Side-chain swaps in a minibinder against a Methylophaga DUF6782 protein

The surface that the binder covered on this DUF6782 domain-containing protein from Methylophaga was mostly helical, with loops alongside, and mixed hydrophobic side chains with charged and polar ones. The binder had 80 residues and lay against it mainly through its second and third helices. All structures and binding effects here were computed, not measured, so however plausible they remain predictions.

Target sequence: MQEIIGTLLLMAVNFSQYDMPEQHPLIEAVNHQQLIDTLCEGKECNALAYYDDKKNTIFYDDKLTKDSMIAQGYIVHEMVHFLQYQHDAVIEEPDCKQRMLLEREAYQVQQRFLRSHHIMTYDVDMAIRLLSGVCSR

Starting binder: SSESSAGVADSKLAEVYDEMKKLLEKQGLEEEIPALEEAVSQIREELAELNDENVSEEVLERFAPILDNFKVFIRSARKN

Predicted starting complex, target first:
Amino acid sequence: MQEIIGTLLLMAVNFSQYDMPEQHPLIEAVNHQQLIDTLCEGKECNALAYYDDKKNTIFYDDKLTKDSMIAQGYIVHEMVHFLQYQHDAVIEEPDCKQRMLLEREAYQVQQRFLRSHHIMTYDVDMAIRLLSGVCSR
Amino acid sequence: SSESSAGVADSKLAEVYDEMKKLLEKQGLEEEIPALEEAVSQIREELAELNDENVSEEVLERFAPILDNFKVFIRSARKN
Repeated sequence: MQEIIGTLLLMAVNFSQYDMPEQHPLIEAVNHQQLIDTLCEGKECNALAYYDDKKNTIFYDDKLTKDSMIAQGYIVHEMVHFLQYQHDAVIEEPDCKQRMLLEREAYQVQQRFLRSHHIMTYDVDMAIRLLSGVCSR
Repeated sequence: SSESSAGVADSKLAEVYDEMKKLLEKQGLEEEIPALEEAVSQIREELAELNDENVSEEVLERFAPILDNFKVFIRSARKN
């Protein structure tokens, strides 16, 4: 993944409304247990990547390979979160709707990336559709 | 059998549907269930046309990260 990080950032920028920032995120492969501990409180889950804004680092499951467009799509999703932080799109203590809009944006860029490679996106399509209703309460 | 020959893929898709539906119901989002049903029906039809068990299984496994990301998001976003 490290050798393609600049390309994936360019793709995320191109499919988003953000300008290319001067900074790049760091990227680090971690074992699946570290992802589980961070995102799922040590409970079994299928988390594959996340962006840590305090470390300016994308952490990803070490089983994700750079040859997989699906795996690249997970990194592109996290690149959008990096762009959101670089452009001050994330306010302090965002509410449900603000969090939803930020997450939806990341899925929309991931969707455009995958579709540009002729990959079916039903999983991402479903996430975008259902995410829109999560905060109506 | 020919119509239910989707087999493992159809079973996994039913699992995805049940988990998403339970999540929507728990969150009081029942109005989104028709959209979920439509999406599942379309996926089932497209996977049946592919008629390739290995490809169908790979596509359906992509939903597991989506489900877990949704659970994580909802826990975070609905803190009161």

Every swap was made in the binder, and each mutant was built on the running best and compared with it.

1. E32Q was predicted to stabilize the complex and became the running best. Glu32, on binder helix 2, had rested against target Gly133. Glutamine kept that contact and added a hydrogen bond to the backbone of target Leu130. A neutral side chain probably suited this spot better than a charged one, and the amide could also donate a hydrogen bond, which a carboxylate cannot.

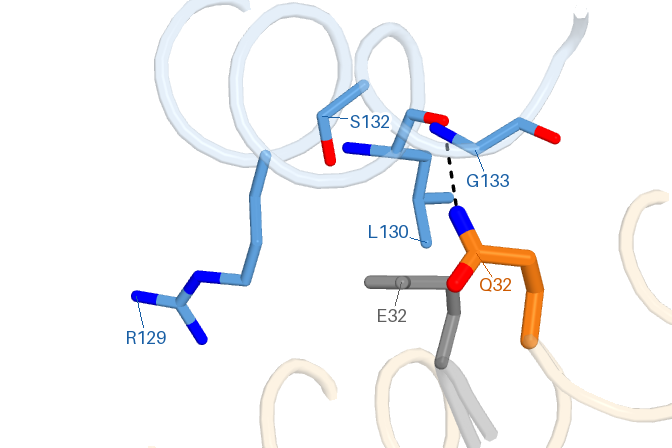
E32Q beside target Leu130 and Gly133, with the old side chain in gray, the new one in orange and target residues in blue. Here and below, any dashes link polar atoms that lie close in one sampled model; some don't hold up in repeat predictions, and the text doesn't count them.

2. L29Y/A39Y was predicted to destabilize the complex and was dropped. On binder helix 2, Tyr29 kept leucine's contact with target Val134 and reached Arg137. Tyr39 extended alanine's contact with target Arg129 to Asp125 and Met126. The tyrosines also hydrogen-bonded to the target backbone, but binder Gln32 lost its bond to Leu130. The bulky rings may have shifted the helix, at a cost their new contacts did not repay.

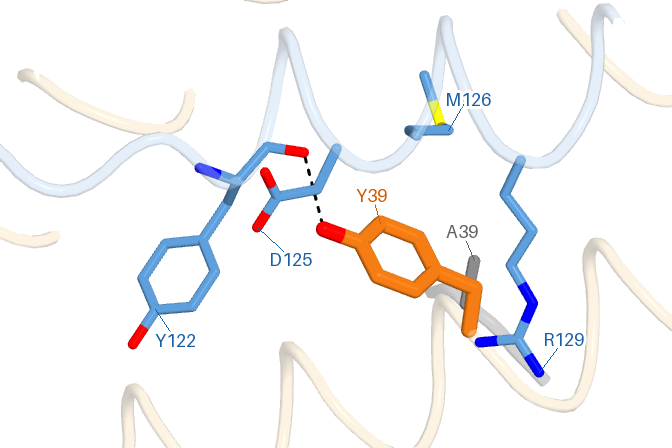
A39Y with target Tyr122, Asp125, Met126 and Arg129.

3. With I66S/I74Y, the prediction was a strongly destabilized complex, so the running best stood. On binder helix 3, Ile66 had lain against target Asp123 and Ile74 against target Val134. The mutant could not be placed reliably. Serine may have left a gap or tyrosine may have crowded its site, but the effects could not be separated.

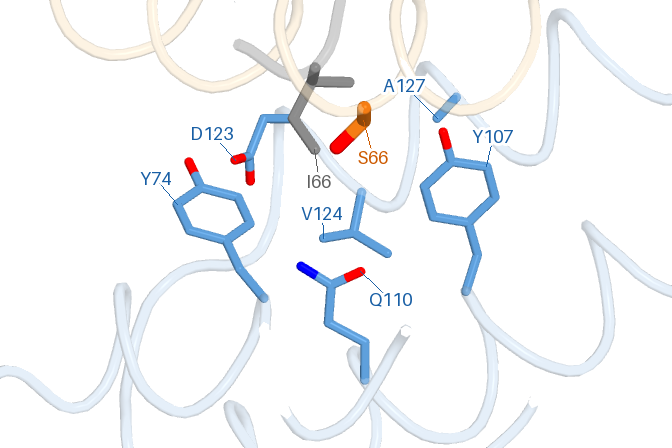
I66S with target Tyr107, Asp123, Val124 and Ala127.

4. M20I/D68Y was predicted to destabilize the complex and was set aside. Position 20, on binder helix 1, only grazed the target with either side chain. Asp68, on helix 3, had hydrogen-bonded to the backbone and side chain of target Asn46. Tyrosine spread over more of that loop and reached target Leu39, but gave up those bonds, suggesting that polar pairing mattered more here than coverage.

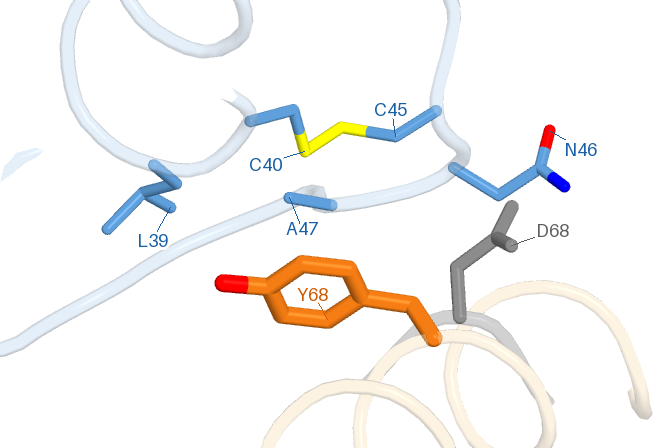
D68Y with target Leu39, Cys40, Cys45, Asn46 and Ala47.

5. G28Y/I43Y was also predicted to destabilize the complex and was not kept. Gly28 sat in a binder loop without a lasting target contact, while Ile43, on helix 2, leaned on target Tyr122. No dependable binding arrangement emerged. Losing glycine's flexibility could have strained the loop, or a ring at 43 could have fitted poorly.

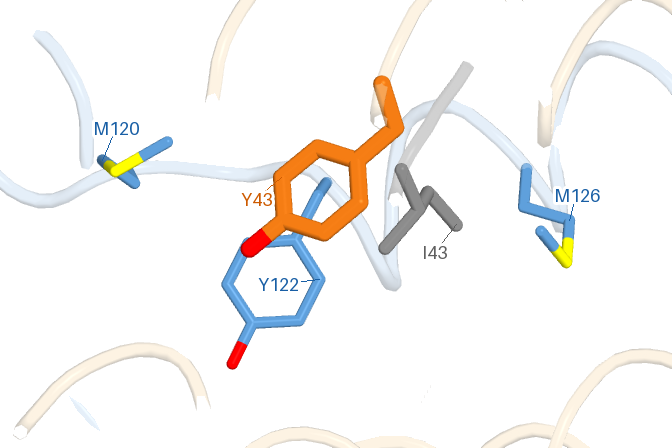
I43Y with target Met120, Tyr122 and Met126.

6. The N69V/F70M mutant was predicted to destabilize the complex, leaving the running best in place. On binder helix 3, Asn69 had hydrogen-bonded to target Glu103 and Tyr107, which valine merely brushed. Phe70 had covered target Leu130, Leu131 and Val134, whereas methionine reached Ala127 and Leu130. Either the lost polar bonds or the loss of a broad ring on this hydrophobic patch could explain the result.

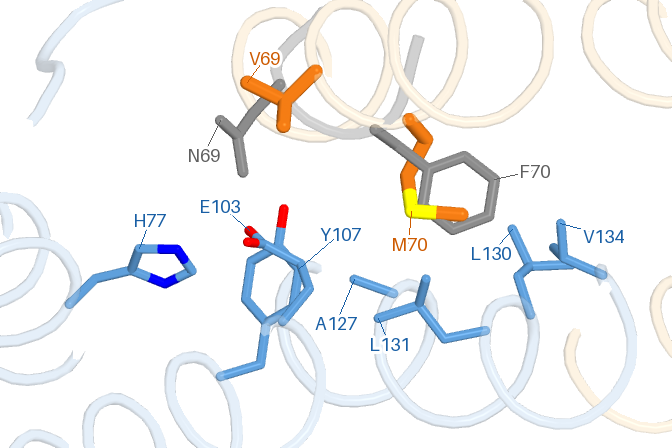
N69V/F70M with target Glu103, Tyr107, Ala127, Leu130, Leu131 and Val134.

7. E38K/E46L was predicted to destabilize the complex severely and was discarded. On binder helix 2, Glu38 had sat at the edge of target Arg129, and Glu46 had lain against and hydrogen-bonded to target Tyr122. The mutant's position on the target was uncertain. Lysine would bring a positive charge near the arginine, a plausible penalty, though the leucine could also have contributed.

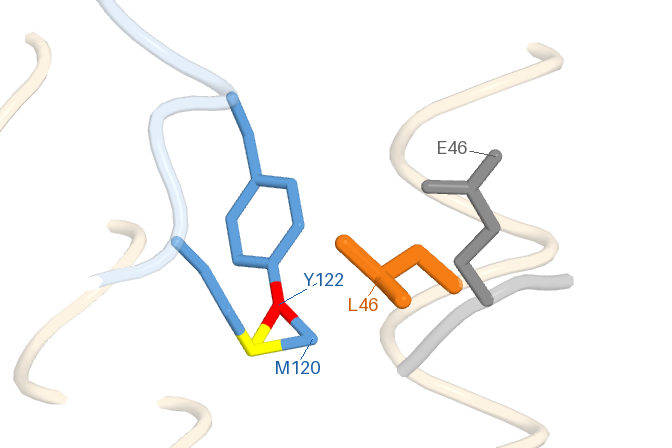
E46L with target Met120 and Tyr122.

8. For L50M/N69I, a large destabilization was predicted, and the running best stayed. Leu50, on binder helix 2, had touched target Met120. There was no trustworthy model of the new contacts, but isoleucine, like valine earlier, could not replace Asn69's hydrogen bonds to target Glu103 and Tyr107. That pointed toward a polar requirement at 69, although neither swap there was tested alone.

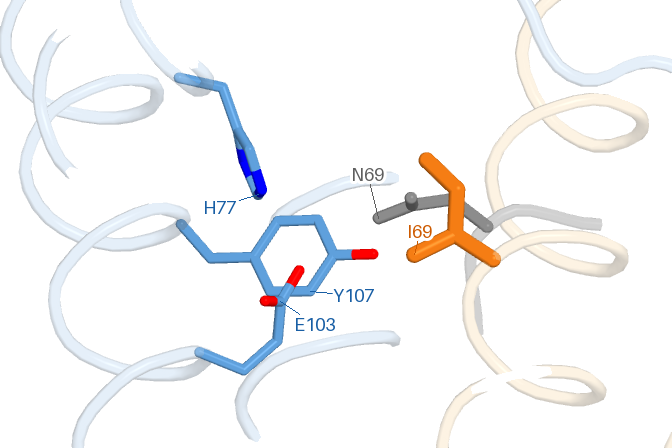
N69I with target His77, Glu103 and Tyr107.

9. F63M/S76D was predicted to stabilize the complex, and both helix 3 swaps were carried forward. Met63 met the same target residues as phenylalanine had: Tyr122, Asp123 and Met126. Asp76 lost serine's hydrogen bond to target Arg99 and only skimmed it. Elsewhere, binder Ala39 gained contact with Met126 and Ile66 with Ala127, while Glu46 left Tyr122. Flexible methionine may have let the helices settle differently, or aspartate may have felt the arginine's charge.

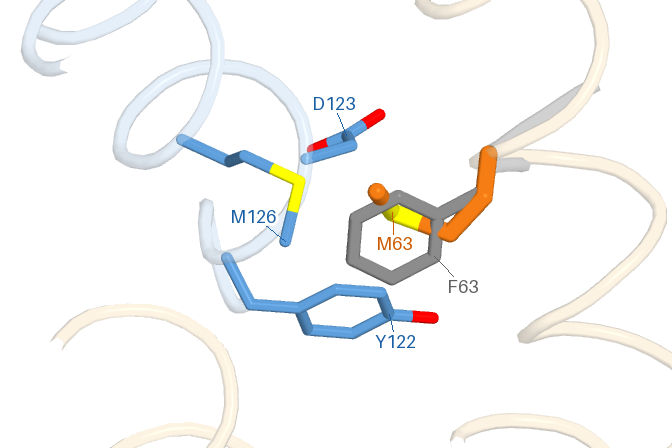
F63M with target Tyr122, Asp123 and Met126.

10. I43L/F73P was predicted to destabilize the complex greatly and was abandoned. Binder Ile43 had contacted target Tyr122 and Met126. Phe73, on helix 3, had nestled among target Arg99, Met100, Glu103, Leu131 and Val134. The mutant gave no reliable bound structure. Proline was the likelier cause, since it both removed the ring and would disrupt a helix, but the leucine was not cleared.

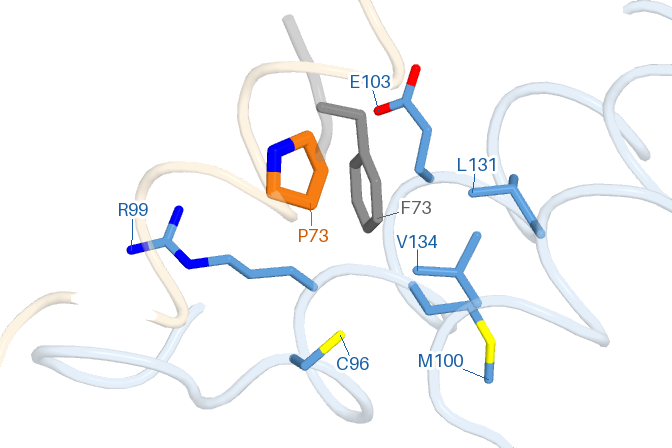
F73P with target Arg99, Met100, Glu103, Leu131 and Val134.

11. A35V/P65V became the running best, being predicted to stabilize the complex. On binder helix 2, Ala35 had hardly reached target Arg129 and Leu130, and valine made proper contact with them. On helix 3, Val65 kept proline's contacts with target Asn46 and Leu48 and added Tyr74. Modest gains in hydrophobic bulk probably filled spare room, and removing proline may have helped the helix.

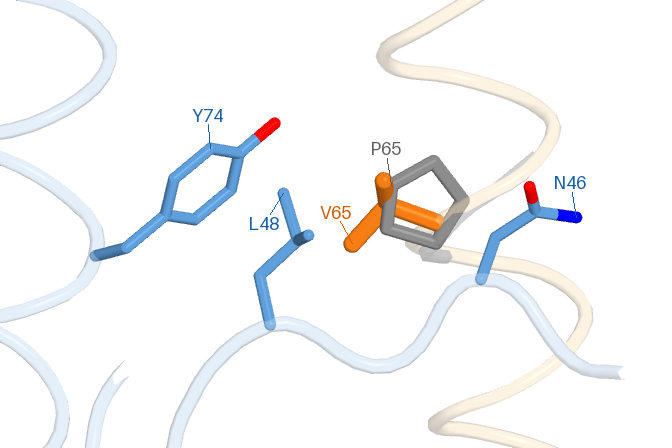
P65V with target Asn46, Leu48 and Tyr74.

12. Q32L/E46A/A64R was predicted to stabilize the complex further, and all three swaps were kept. Binder Leu32 stayed against target Gly133 without glutamine's backbone hydrogen bond. Ala46 touched target Tyr122, as glutamate had again been doing in the running best. Arg64, on helix 3, made less contact with target Asn46 than alanine had. The contacts did not explain the gain, though alanine's preference for helices might have contributed.

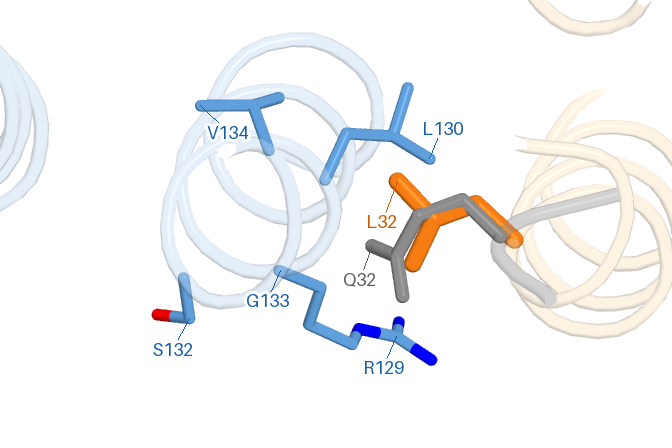
Q32L with target Arg129, Leu130, Gly133 and Val134.

13. A sharply destabilized complex was predicted for L29G/R62N, which went no further. Binder Gly29 lost leucine's contact with target Val134. Arg62, on helix 3, had lain against target Ile70, hydrogen-bonded to the Met120 backbone and formed a salt bridge with Asp123. Asparagine still touched Asp123 and bonded to target Tyr74, but lost the rest. It was probably too short, and lacked the charge, to stand in for arginine, though Gly29 may have shared the cost.

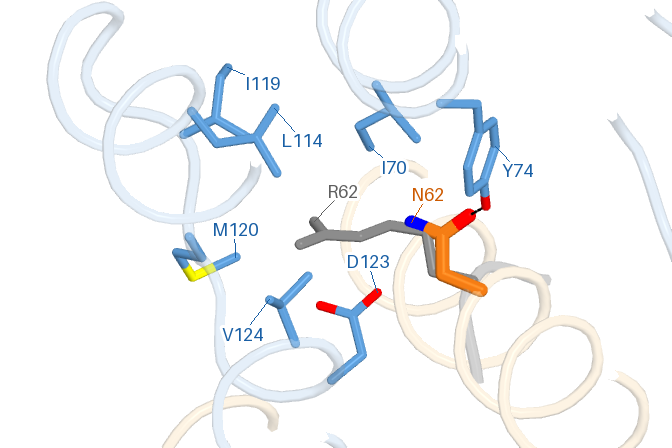
R62N with target Ile70, Tyr74, Met120 and Asp123.

14. L36K/A46L was predicted to destabilize the complex heavily and was not retained. On binder helix 2, Leu36 had lightly touched target Met126 and Leu130, while lysine held no contact. Leu46 met target Tyr122 as alanine had. Binder Val35 lost its contacts and Glu38 its salt bridge with target Arg129. A charge beside the hydrophobic patch, or extra bulk at 46, may have displaced the helix.

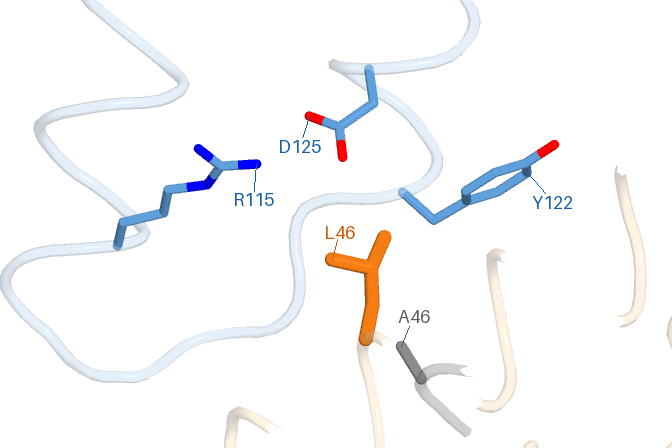
A46L with target Arg115, Tyr122 and Asp125, the old binder laid onto the new pose.

15. L32Q/N51D/V72I was predicted to leave the stability of the complex about the same, so the running best held. Binder Gln32 hydrogen-bonded to the backbone of target Arg129 and Leu130. Loop position 51 stayed clear of the target, and Ile72, on helix 3, pressed more closely than valine on target Leu39 and Cys40. The added contacts brought no net gain, consistent with either neutral residue serving at 32.

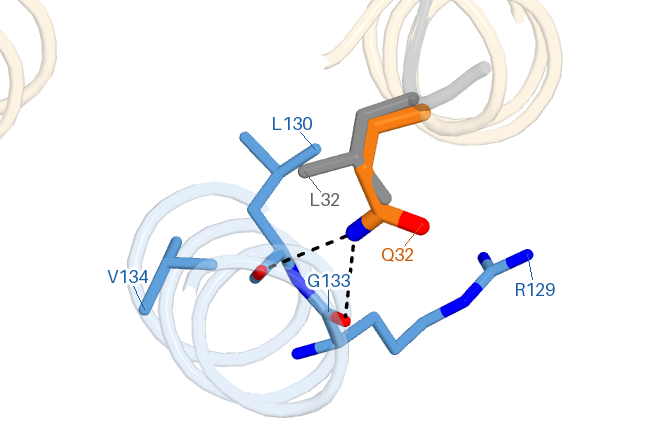
L32Q with target Arg129, Leu130, Gly133 and Val134.

16. E31A/I66R/F70H was predicted to destabilize the complex drastically and was dropped. Binder Glu31, on helix 2, had only grazed target Gly133 and Ser136. Ile66 had lain on target Asp123 and Ala127, and Phe70 on the Leu130 patch. No convincing placement was found. Polar replacements at these hydrophobic positions were the likely problem, even with Asp123 nearby as a possible partner for arginine.

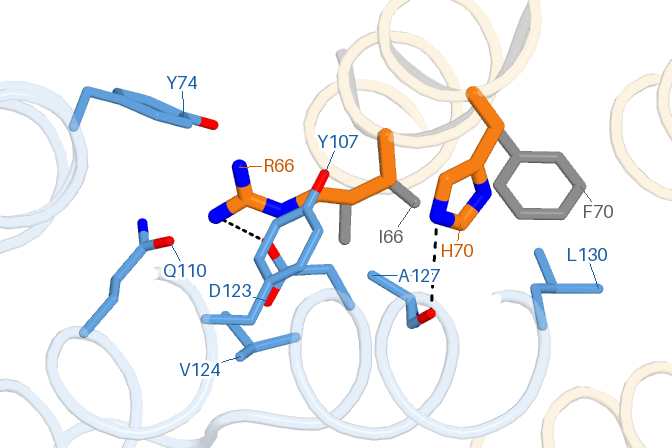
I66R/F70H with target Tyr107, Asp123, Ala127 and Leu130.

17. E19D made essentially no difference to the predicted stability of the complex and was not adopted. Neither side chain at this helix 1 position held contact with the target, and the swap preserved the charge, so little change was to be expected.

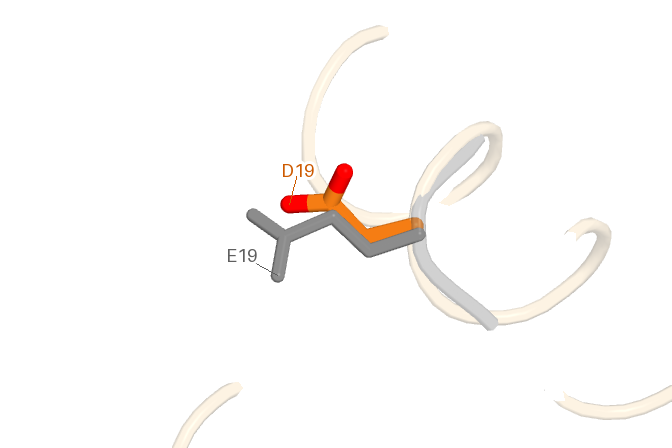
E19D, with no target residue close enough to be drawn.

The overall best was mutant 12, which carried E32L/A35V/E46A/F63M/A64R/P65V/S76D relative to the start. It was predicted to form a far more stable complex than the starting binder, with a confidently modelled interface.

Final binder: SSESSAGVADSKLAEVYDEMKKLLEKQGLEELIPVLEEAVSQIREALAELNDENVSEEVLERMRVILDNFKVFIRDARKN

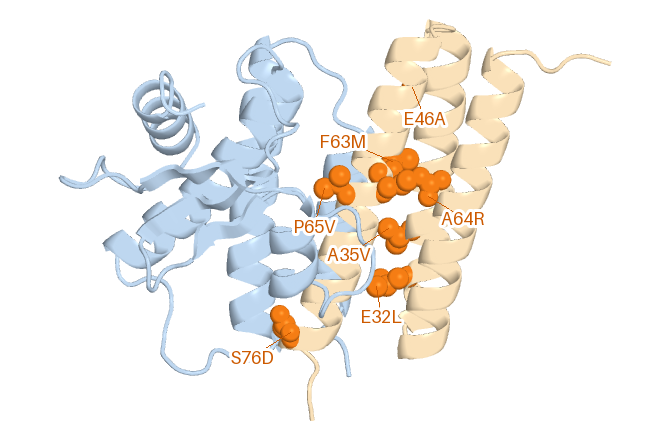
The whole final complex, with the target in pale blue, the binder in pale orange and side chains that differ from the start as orange spheres.

For this target, the predictions favored a hydrophobic center on binder helix 3: Phe70 and Phe73 over target Leu131 and Val134, Ile66 by Ala127, and Met63 on Met126. Around it they favored matched polar groups, with binder Arg62 at target Asp123, Asp68 at Asn46, Glu38 at Arg129, and Asn69, which had bonded to Glu103 and Tyr107 in earlier models. Compact or medium-sized side chains suited the rest, namely valine at binder positions 35 and 65, leucine at 29 and 36, isoleucine at 43, alanine at 46, and a neutral residue at 32.

The predictions disfavored added tyrosines, polar residues in the hydrophobic center, hydrophobic replacements at 68 or 69, lysine at 36 or 38, leucine at 46, proline at 73, and shortening Leu29 or Arg62. Most of these preferences were inferred from swaps made together, and only the predicted benefit of replacing Glu32 with glutamine was isolated.